Designing a minibinder against a BrnT family toxin

The starting design is an 80-residue minibinder that rests two helices against its target, a BrnT family toxin from Betaproteobacteria.

Target sequence: MSNLAKHGVDFVEVDDTFWSDPMALTVEDPDHYEQRFVSIAANGLGAILVVVYSYPDEETIRVISARRAGPLERRQYEAGR

Starting design: SLEEELAEGLEKIFRIFRKKARFIYRVERRQVKKAYREAGIEISEEELERIVLEKMREYLEIQILRPLIPLLVREFHSRV

A model of the two together, with the target as the first chain:
Amino acid sequence: MSNLAKHGVDFVEVDDTFWSDPMALTVEDPDHYEQRFVSIAANGLGAILVVVYSYPDEETIRVISARRAGPLERRQYEAGR
Amino acid sequence: SLEEELAEGLEKIFRIFRKKARFIYRVERRQVKKAYREAGIEISEEELERIVLEKMREYLEIQILRPLIPLLVREFHSRV
Repeated sequence: MSNLAKHGVDFVEVDDTFWSDPMALTVEDPDHYEQRFVSIAANGLGAILVVVYSYPDEETIRVISARRAGPLERRQYEAGR
Repeated sequence: SLEEELAEGLEKIFRIFRKKARFIYRVERRQVKKAYREAGIEISEEELERIVLEKMREYLEIQILRPLIPLLVREFHSRV
């Protein structure tokens, strides 16, 4: 099942604005063979997304899942501002 | 101890940002080039690099400092 079908978010919504958001909240996602990370940040349309991703090499990101932030996550992001 | 907590916090920060910094540099560079192109303004490679590194510095300062602030505040209060 695609991320769009599962979460209603197309991976293109995880844009350069999302990745460069200086207010992003990022944590390491434990218990995986592959090192994974979770970031909460705002994209270019102002949507706050929760994105799970990995780094297959030094300059490449692989997005694993993306969804809109729920109320608690949104408040956490906005409190950090 | 504060020293152990600070060292642990720095290790977490490095684990998160060791690879992310290179990726973010490329993102910032792409965004700056796009903005200048859309404005119709030419930019030298030297000026582009300066702007991108400054944006990256600002990004990393915020990302490094935010996780440490609670530790510093707790240390301040523990001395009251």

All structures and outcomes here are computed predictions, and none has been tested by experiment.

The binder's first helix supplies nonpolar contacts: Ile16 lies against the target's Thr26 and Phe37, while Phe23, Ile24 and Val27 gather around the target's Trp19. Along the same helix, Arg15, Arg22 and Arg30 form salt bridges with the target's Glu28, Glu58 and Asp16, respectively. The second helix meets the target loop running from Asp21 to Ala24. There the binder's Tyr59 and Ile62 lean on the target's Pro22, and its Gln63 and Arg66 hydrogen-bond to the loop's backbone.

Mutant 1. What happens when Gln63Asn shortens an amide side chain on the second helix? Result: Predicted binding is reduced. Gln63 hydrogen-bonds to the backbone of the target's Pro22 and Ala24, whereas this mutant cannot be placed reliably on the target. Asparagine offers the same chemistry with one carbon less, so the starting design may be sensitive to how the amide is presented, but there are no dependable new contacts to confirm that.

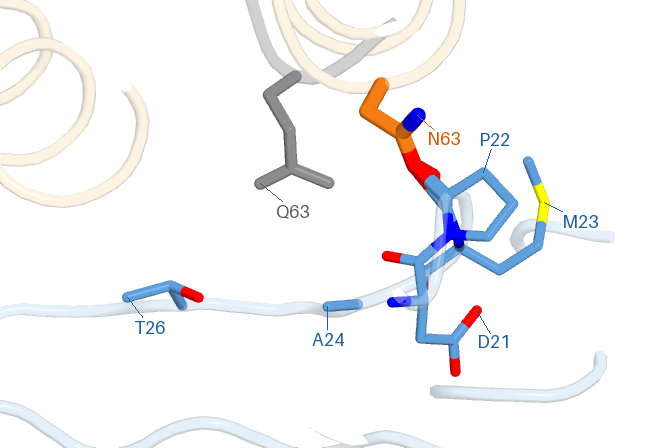
Gln63Asn near the target's Pro22 and Ala24, with the old side chain in gray, the new one in orange and target residues in blue. Throughout, dashed lines are the polar contacts of just the one model drawn; a bond that most other predictions lack is treated as absent in the text.

Mutant 2. How does an aromatic ring fare at the same position, with Gln63Phe? Result: The mutant ranks lower than the starting design. Its position on the target is uncertain. A phenylalanine side chain cannot make glutamine's hydrogen bonds, and it would plausibly leave the polar backbone of the target's loop without a partner.

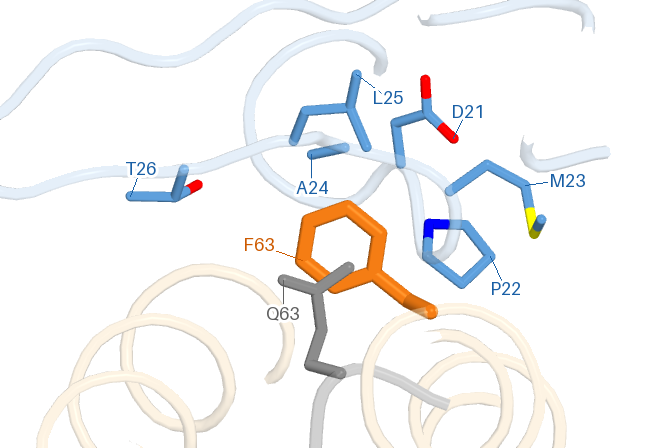
Gln63Phe, laid onto the earlier design's pose, beside target residues Asp21 through Thr26.

Mutant 3. On the first helix, what does Gln31Glu do by turning an amide into an acid? Result: Computed binding goes down. Gln31 rests against the target's Asp16 and hydrogen-bonds to its Ser20, and with glutamate no trustworthy arrangement emerges. Since the two side chains are nearly the same shape, repulsion from Asp16 is a reasonable suspect.

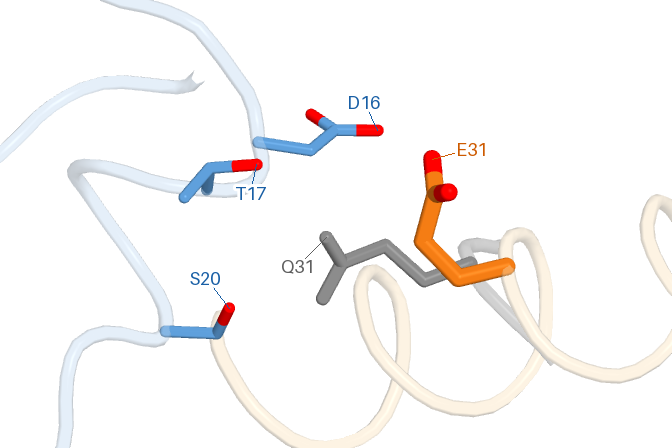
Gln31Glu with the target's Asp16, Thr17 and Ser20.

Mutant 4. What follows from reversing a charge on that helix, with Lys19Glu? Result: This mutant is predicted to bind more weakly. Lys19 lies against the target's Tyr55, while the mutant's placement is too doubtful to give contacts. Glutamate has less hydrocarbon to lay along a ring, and its charge may be unwelcome on a helix that faces several target acids.

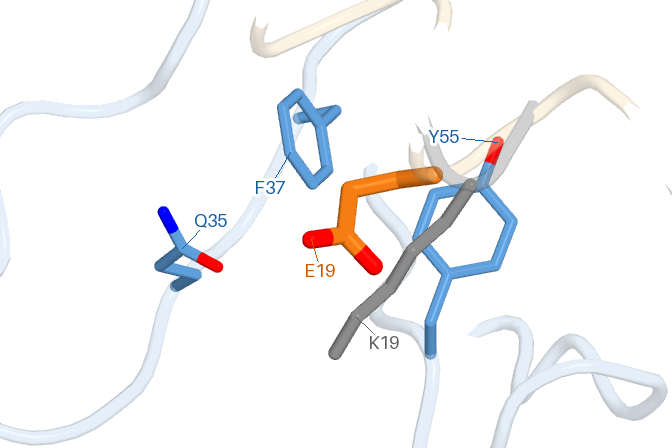
Lys19Glu with the target's Gln35, Phe37 and Tyr55.

Mutant 5. Back at position 31, how does the larger, uncharged side chain of Gln31Tyr compare? Result: It ranks lower than the starting design. Again no well-defined complex emerges. Tyrosine can hydrogen-bond, but its bulky ring may not fit where glutamine meets the target's Asp16 and Ser20. Together with mutant 3, this suggests that both size and charge matter here.

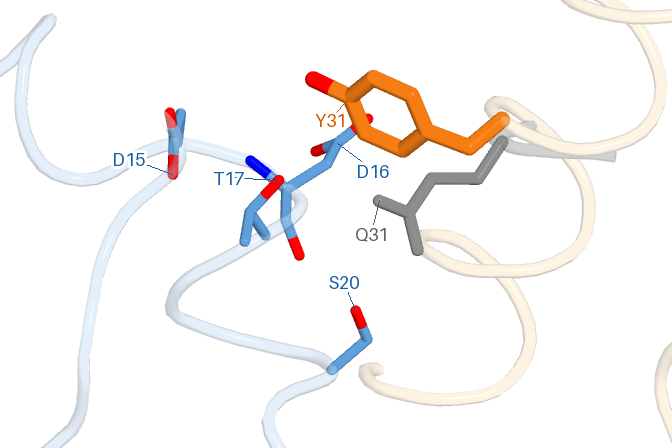
Gln31Tyr, superimposed on the earlier design's pose, near the target's Asp16, Thr17 and Ser20.

Mutant 6. What if Arg30Ile makes the neighbouring position nonpolar? Result: Predicted binding is reduced. Arg30 forms a salt bridge with the target's Asp16, which a short, uncharged isoleucine cannot replace. That loss is the likely cause, although how this mutant sits remains unresolved.

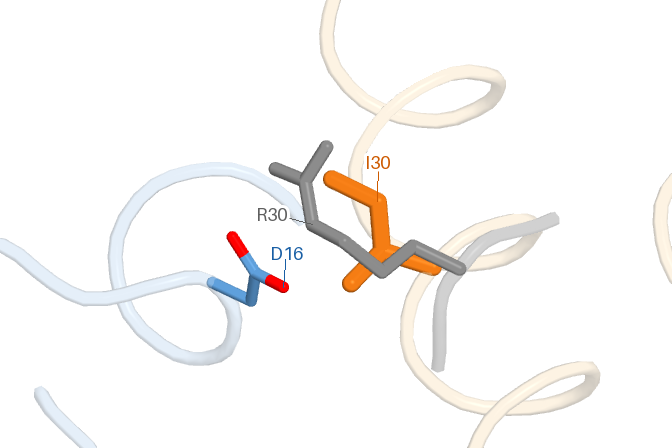
Arg30Ile, laid onto the earlier design's pose, with the target's Asp16.

Mutant 7. What comes of replacing a proline in the second helix, with Pro67Gln? Result: The mutant is predicted to bind more tightly and becomes the running best, so Gln67 is carried forward. Neither residue at this position makes a consistent contact with the target. Elsewhere, the binder's Arg22 gains contact with the target's Glu59, and its Arg66 hydrogen-bonds to the backbone of the target's Gln76. Proline lacks the backbone hydrogen that helical bonding uses, so removing it may let the helix settle differently beside Arg66.

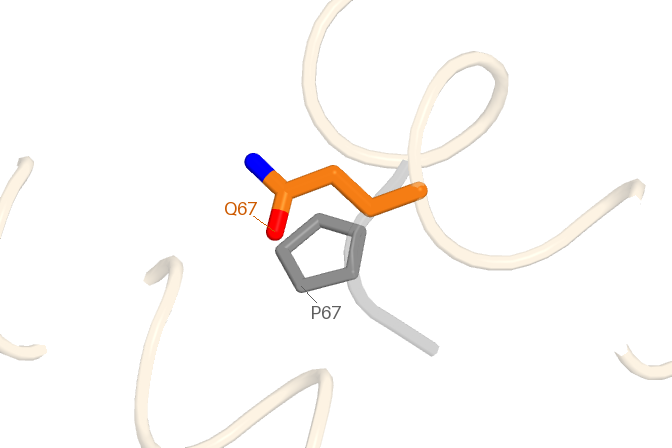
Pro67Gln, with no target residue close enough to be drawn.

Mutant 8. How do Glu28His on the first helix and Tyr59Gln on the second act together? Result: Predicted binding is essentially unchanged, and neither mutation is kept. The binder's His28 rests on the target's Ser20, which the glutamate only grazes. Gln59 keeps tyrosine's contacts with the target's Ser20 and Pro22, gives up Asp21 and hydrogen-bonds to the backbone of Trp19. The binder's Ile16 and Lys20 also gain contacts, but its Gln63 loses its hydrogen bonds to the loop. Gains and losses may cancel, and the two mutations cannot be judged separately.

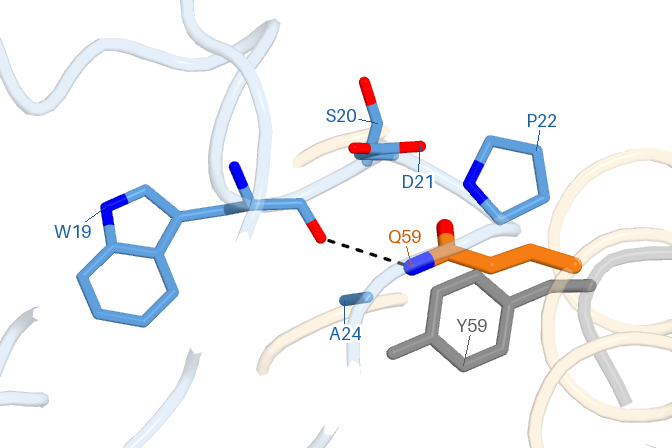
Tyr59Gln with the target's Trp19, Ser20, Asp21 and Pro22.

Mutant 9. What does a polar but neutral side chain do at position 30, with Arg30Gln? Result: Computed binding goes down relative to the running best. The salt bridge to the target's Asp16 disappears, and glutamine finds no lasting partner. Nearby, the binder's Gln31 loses its hydrogen bond to the target's Ser20 and its Arg26 no longer packs against Glu59, although its Lys20 gains contact with Trp19. With both isoleucine and glutamine ranking lower, arginine's charge and reach appear to matter.

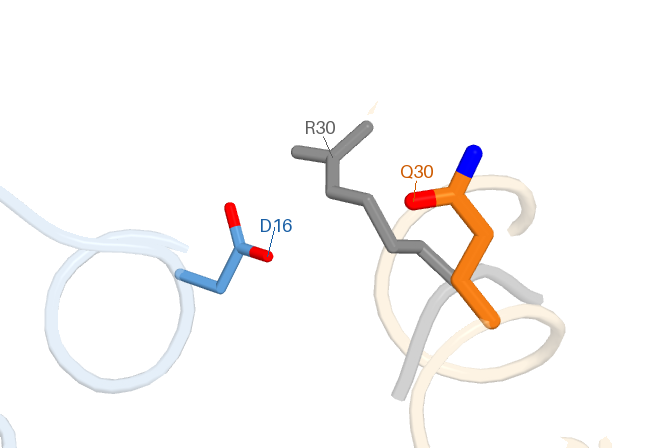
Arg30Gln with the target's Asp16.

Mutant 10. And if Lys20Gln removes a different positive charge from the first helix? Result: Predicted binding is improved, and Gln20 joins Gln67 in the running best. Glutamine lies against the target's Tyr55, as lysine does. The binder's Phe23 now reaches Tyr55 too, while its Arg66 loses the hydrogen bond to the target's Gln76. Lys20 has no salt bridge to give up, so a neutral amide may be easier to accommodate among these aromatic rings.

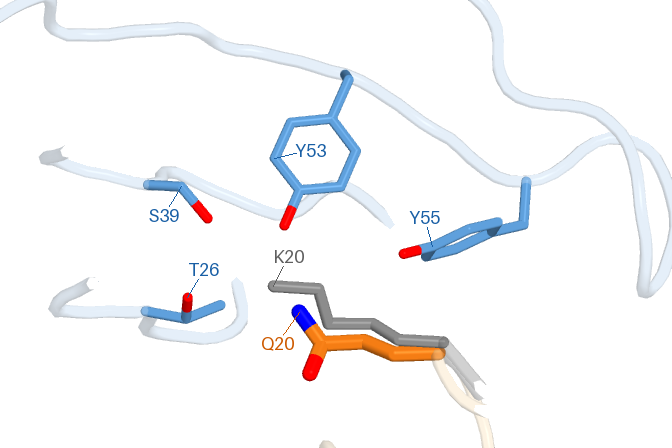
Lys20Gln with the target's Thr26, Ser39, Tyr53 and Tyr55.

Mutant 11. One turn earlier on that helix, what is the effect of adding a charge with Ile16Lys? Result: The mutant ranks far lower than the running best. Ile16 sits against the target's Thr26 and Glu28. Lysine keeps only Thr26 and forms no salt bridge with Glu28. A new hydrogen bond from the binder's Gln20 to the target's Tyr55 does not make up the difference. This strand surface probably prefers a compact nonpolar side chain, despite the acid nearby.

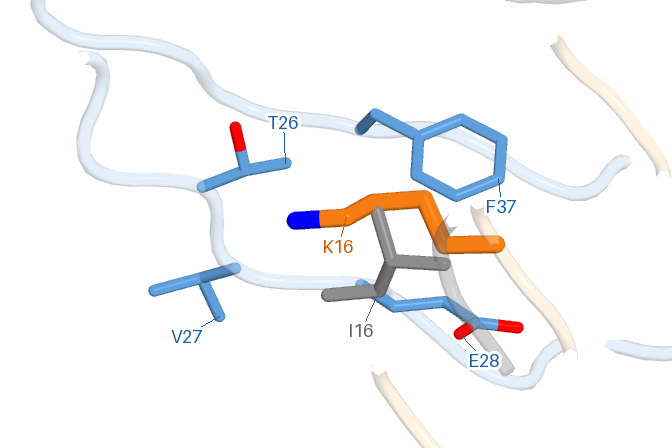
Ile16Lys with the target's Thr26, Val27, Glu28 and Phe37.

Mutant 12. Another turn back, what does Lys12Ser do by trimming a long side chain? Result: The mutant ranks about the same, and the running best keeps Lys12. Neither lysine nor serine engages the target consistently, which may explain the indifference. The binder's Lys19 and Gln20 gain interactions with the target's Tyr55, and its Arg66 with Gln76, so added contacts do not always mean a higher rank.

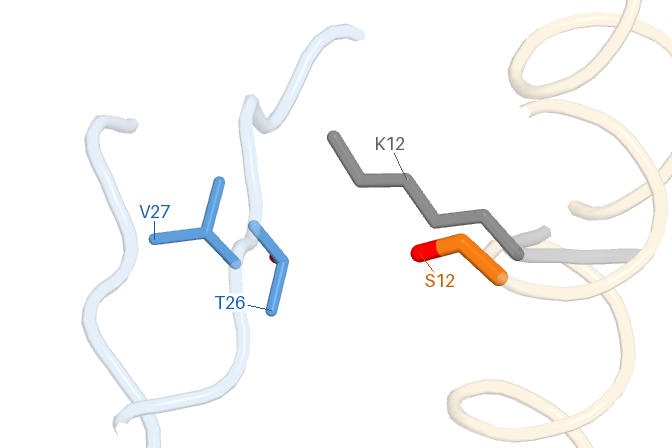
Lys12Ser with the target's Thr26 and Val27.

Mutant 13. What happens when Arg22Trp adds an aromatic side chain to the first helix while Tyr59Asn removes one from the second? Result: Computed binding goes down sharply. Trp22 still touches the target's Glu58, but the salt bridge and the contact with Glu59 are gone. Asn59 reaches only the target's Pro22, where tyrosine also covers Ser20 and Asp21. The binder's Lys19 and Gln20 gain interactions with the target's Tyr55, yet both mutated sites give something up, and either or both could be responsible.

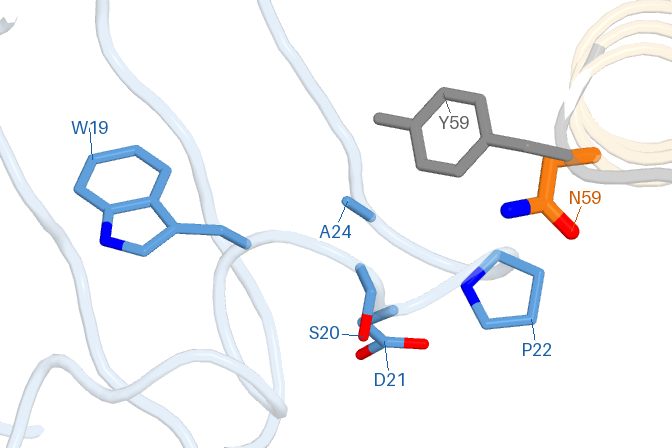
Tyr59Asn with the target's Trp19, Ser20, Asp21 and Pro22.

Mutant 14. How does position 63 respond to a small, branched side chain, with Gln63Val? Result: The mutant is predicted to bind much more weakly. Valine touches the target's Pro22 but cannot make glutamine's hydrogen bonds to the backbone of Pro22 and Ala24. The binder's Lys19 gains contact with the target's Tyr55, without rescuing the design. As with phenylalanine, a nonpolar side chain seems a poor substitute for the amide.

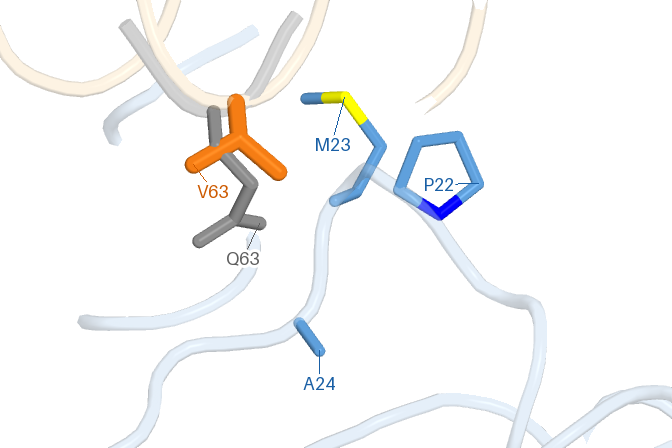
Gln63Val with the target's Pro22, Met23 and Ala24.

Mutant 15. What do an added hydroxyl, Phe23Tyr, and an added negative charge, Gln67Glu, do as a pair? Result: Predicted binding is greatly reduced. Phe23 nestles among the target's Trp19, Tyr55 and Ile61, whereas tyrosine retains only Ile61. The binder's Gln20, Arg22 and Val27 also lose contacts, though its Lys19 picks up the target's Tyr55. Position 67 has no regular target partner before or after. The hydroxyl may disrupt a nonpolar cluster, but an extra negative charge facing an acidic target could contribute as well.

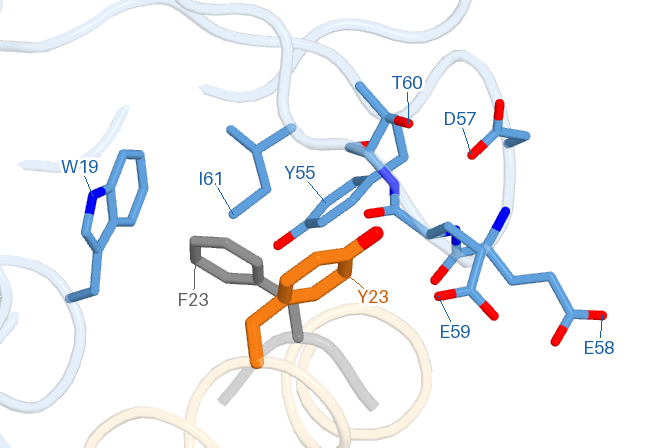
Phe23Tyr with the target's Trp19, Tyr55 and Asp57 through Ile61.

Mutant 16. What comes of two conservative mutations, Arg26Lys on the first helix and Gln63Asn on the second? Result: The mutant ranks higher, and both enter the running best. Lys26 stays against the target's Glu59, without arginine's hydrogen bond to its backbone. Asn63 preserves the hydrogen bonds to the target's Pro22 and Ala24. The binder's Lys19 gains contact with the target's Tyr55 and its Gln67 with Leu25, while its Arg66 leaves Gly80. Neither mutation can take the credit alone. Gln63Asn ranks lower in mutant 1, so its effect seems to depend on its company, whether that is Lys26 or the earlier Gln20 and Gln67.

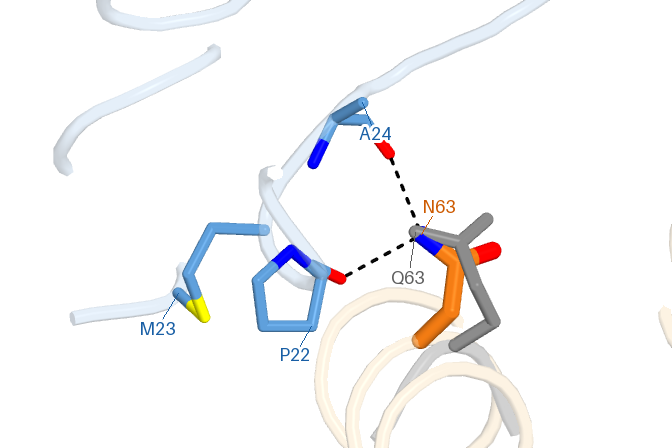
Gln63Asn with the target's Pro22, Met23 and Ala24.

Mutant 16 is the best design overall. It carries Lys20Gln, Arg26Lys, Gln63Asn and Pro67Gln, ranks far higher than the starting design and has a confidently predicted interface.

Final design: SLEEELAEGLEKIFRIFRKQARFIYKVERRQVKKAYREAGIEISEEELERIVLEKMREYLEINILRQLIPLLVREFHSRV

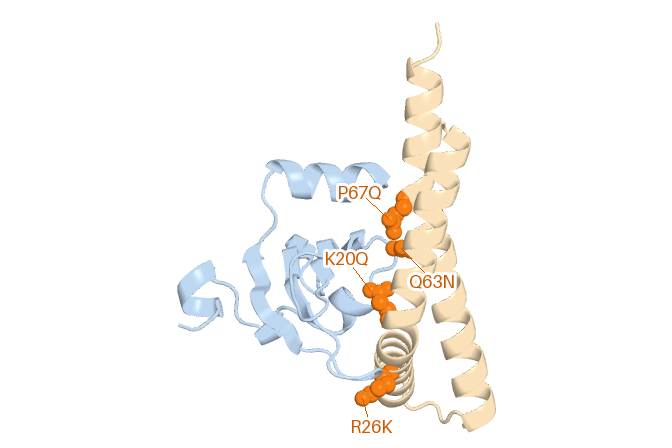
The whole final complex, with the target in pale blue, the binder in pale orange and the side chains that differ from the start as orange spheres.

What, then, does this target want from a binder? On the first helix, the predictions favor a nonpolar centre, with Phe23 among the target's Trp19, Tyr55 and Ile61, Val27 against Trp19, and Ile16 on the strand from Thr26 to Glu28. They favor neutral amides beside it: the binder's Gln20, which in the final design hydrogen-bonds to the target's Tyr53, and its Gln31, which bonds to Ser20. Arginines at binder positions 15, 22 and 30 pair with the target's acids, with the most direct evidence at position 30.

On the second helix, the predictions favor an amide at position 63 to bond with the target's loop backbone, with the better length apparently depending on the rest of the design. They also prefer glutamine to proline at 67, and the binder's Tyr59, Ile62 and Arg66 complete the contact with the loop.

They disfavor acids at binder positions 19 and 31, tyrosine at 31, lysine at 16, a neutral residue at 30 and nonpolar side chains at 63. Arg22Trp with Tyr59Asn, and Phe23Tyr with Gln67Glu, are strongly disfavored as pairs, though each mutation's share is unknown.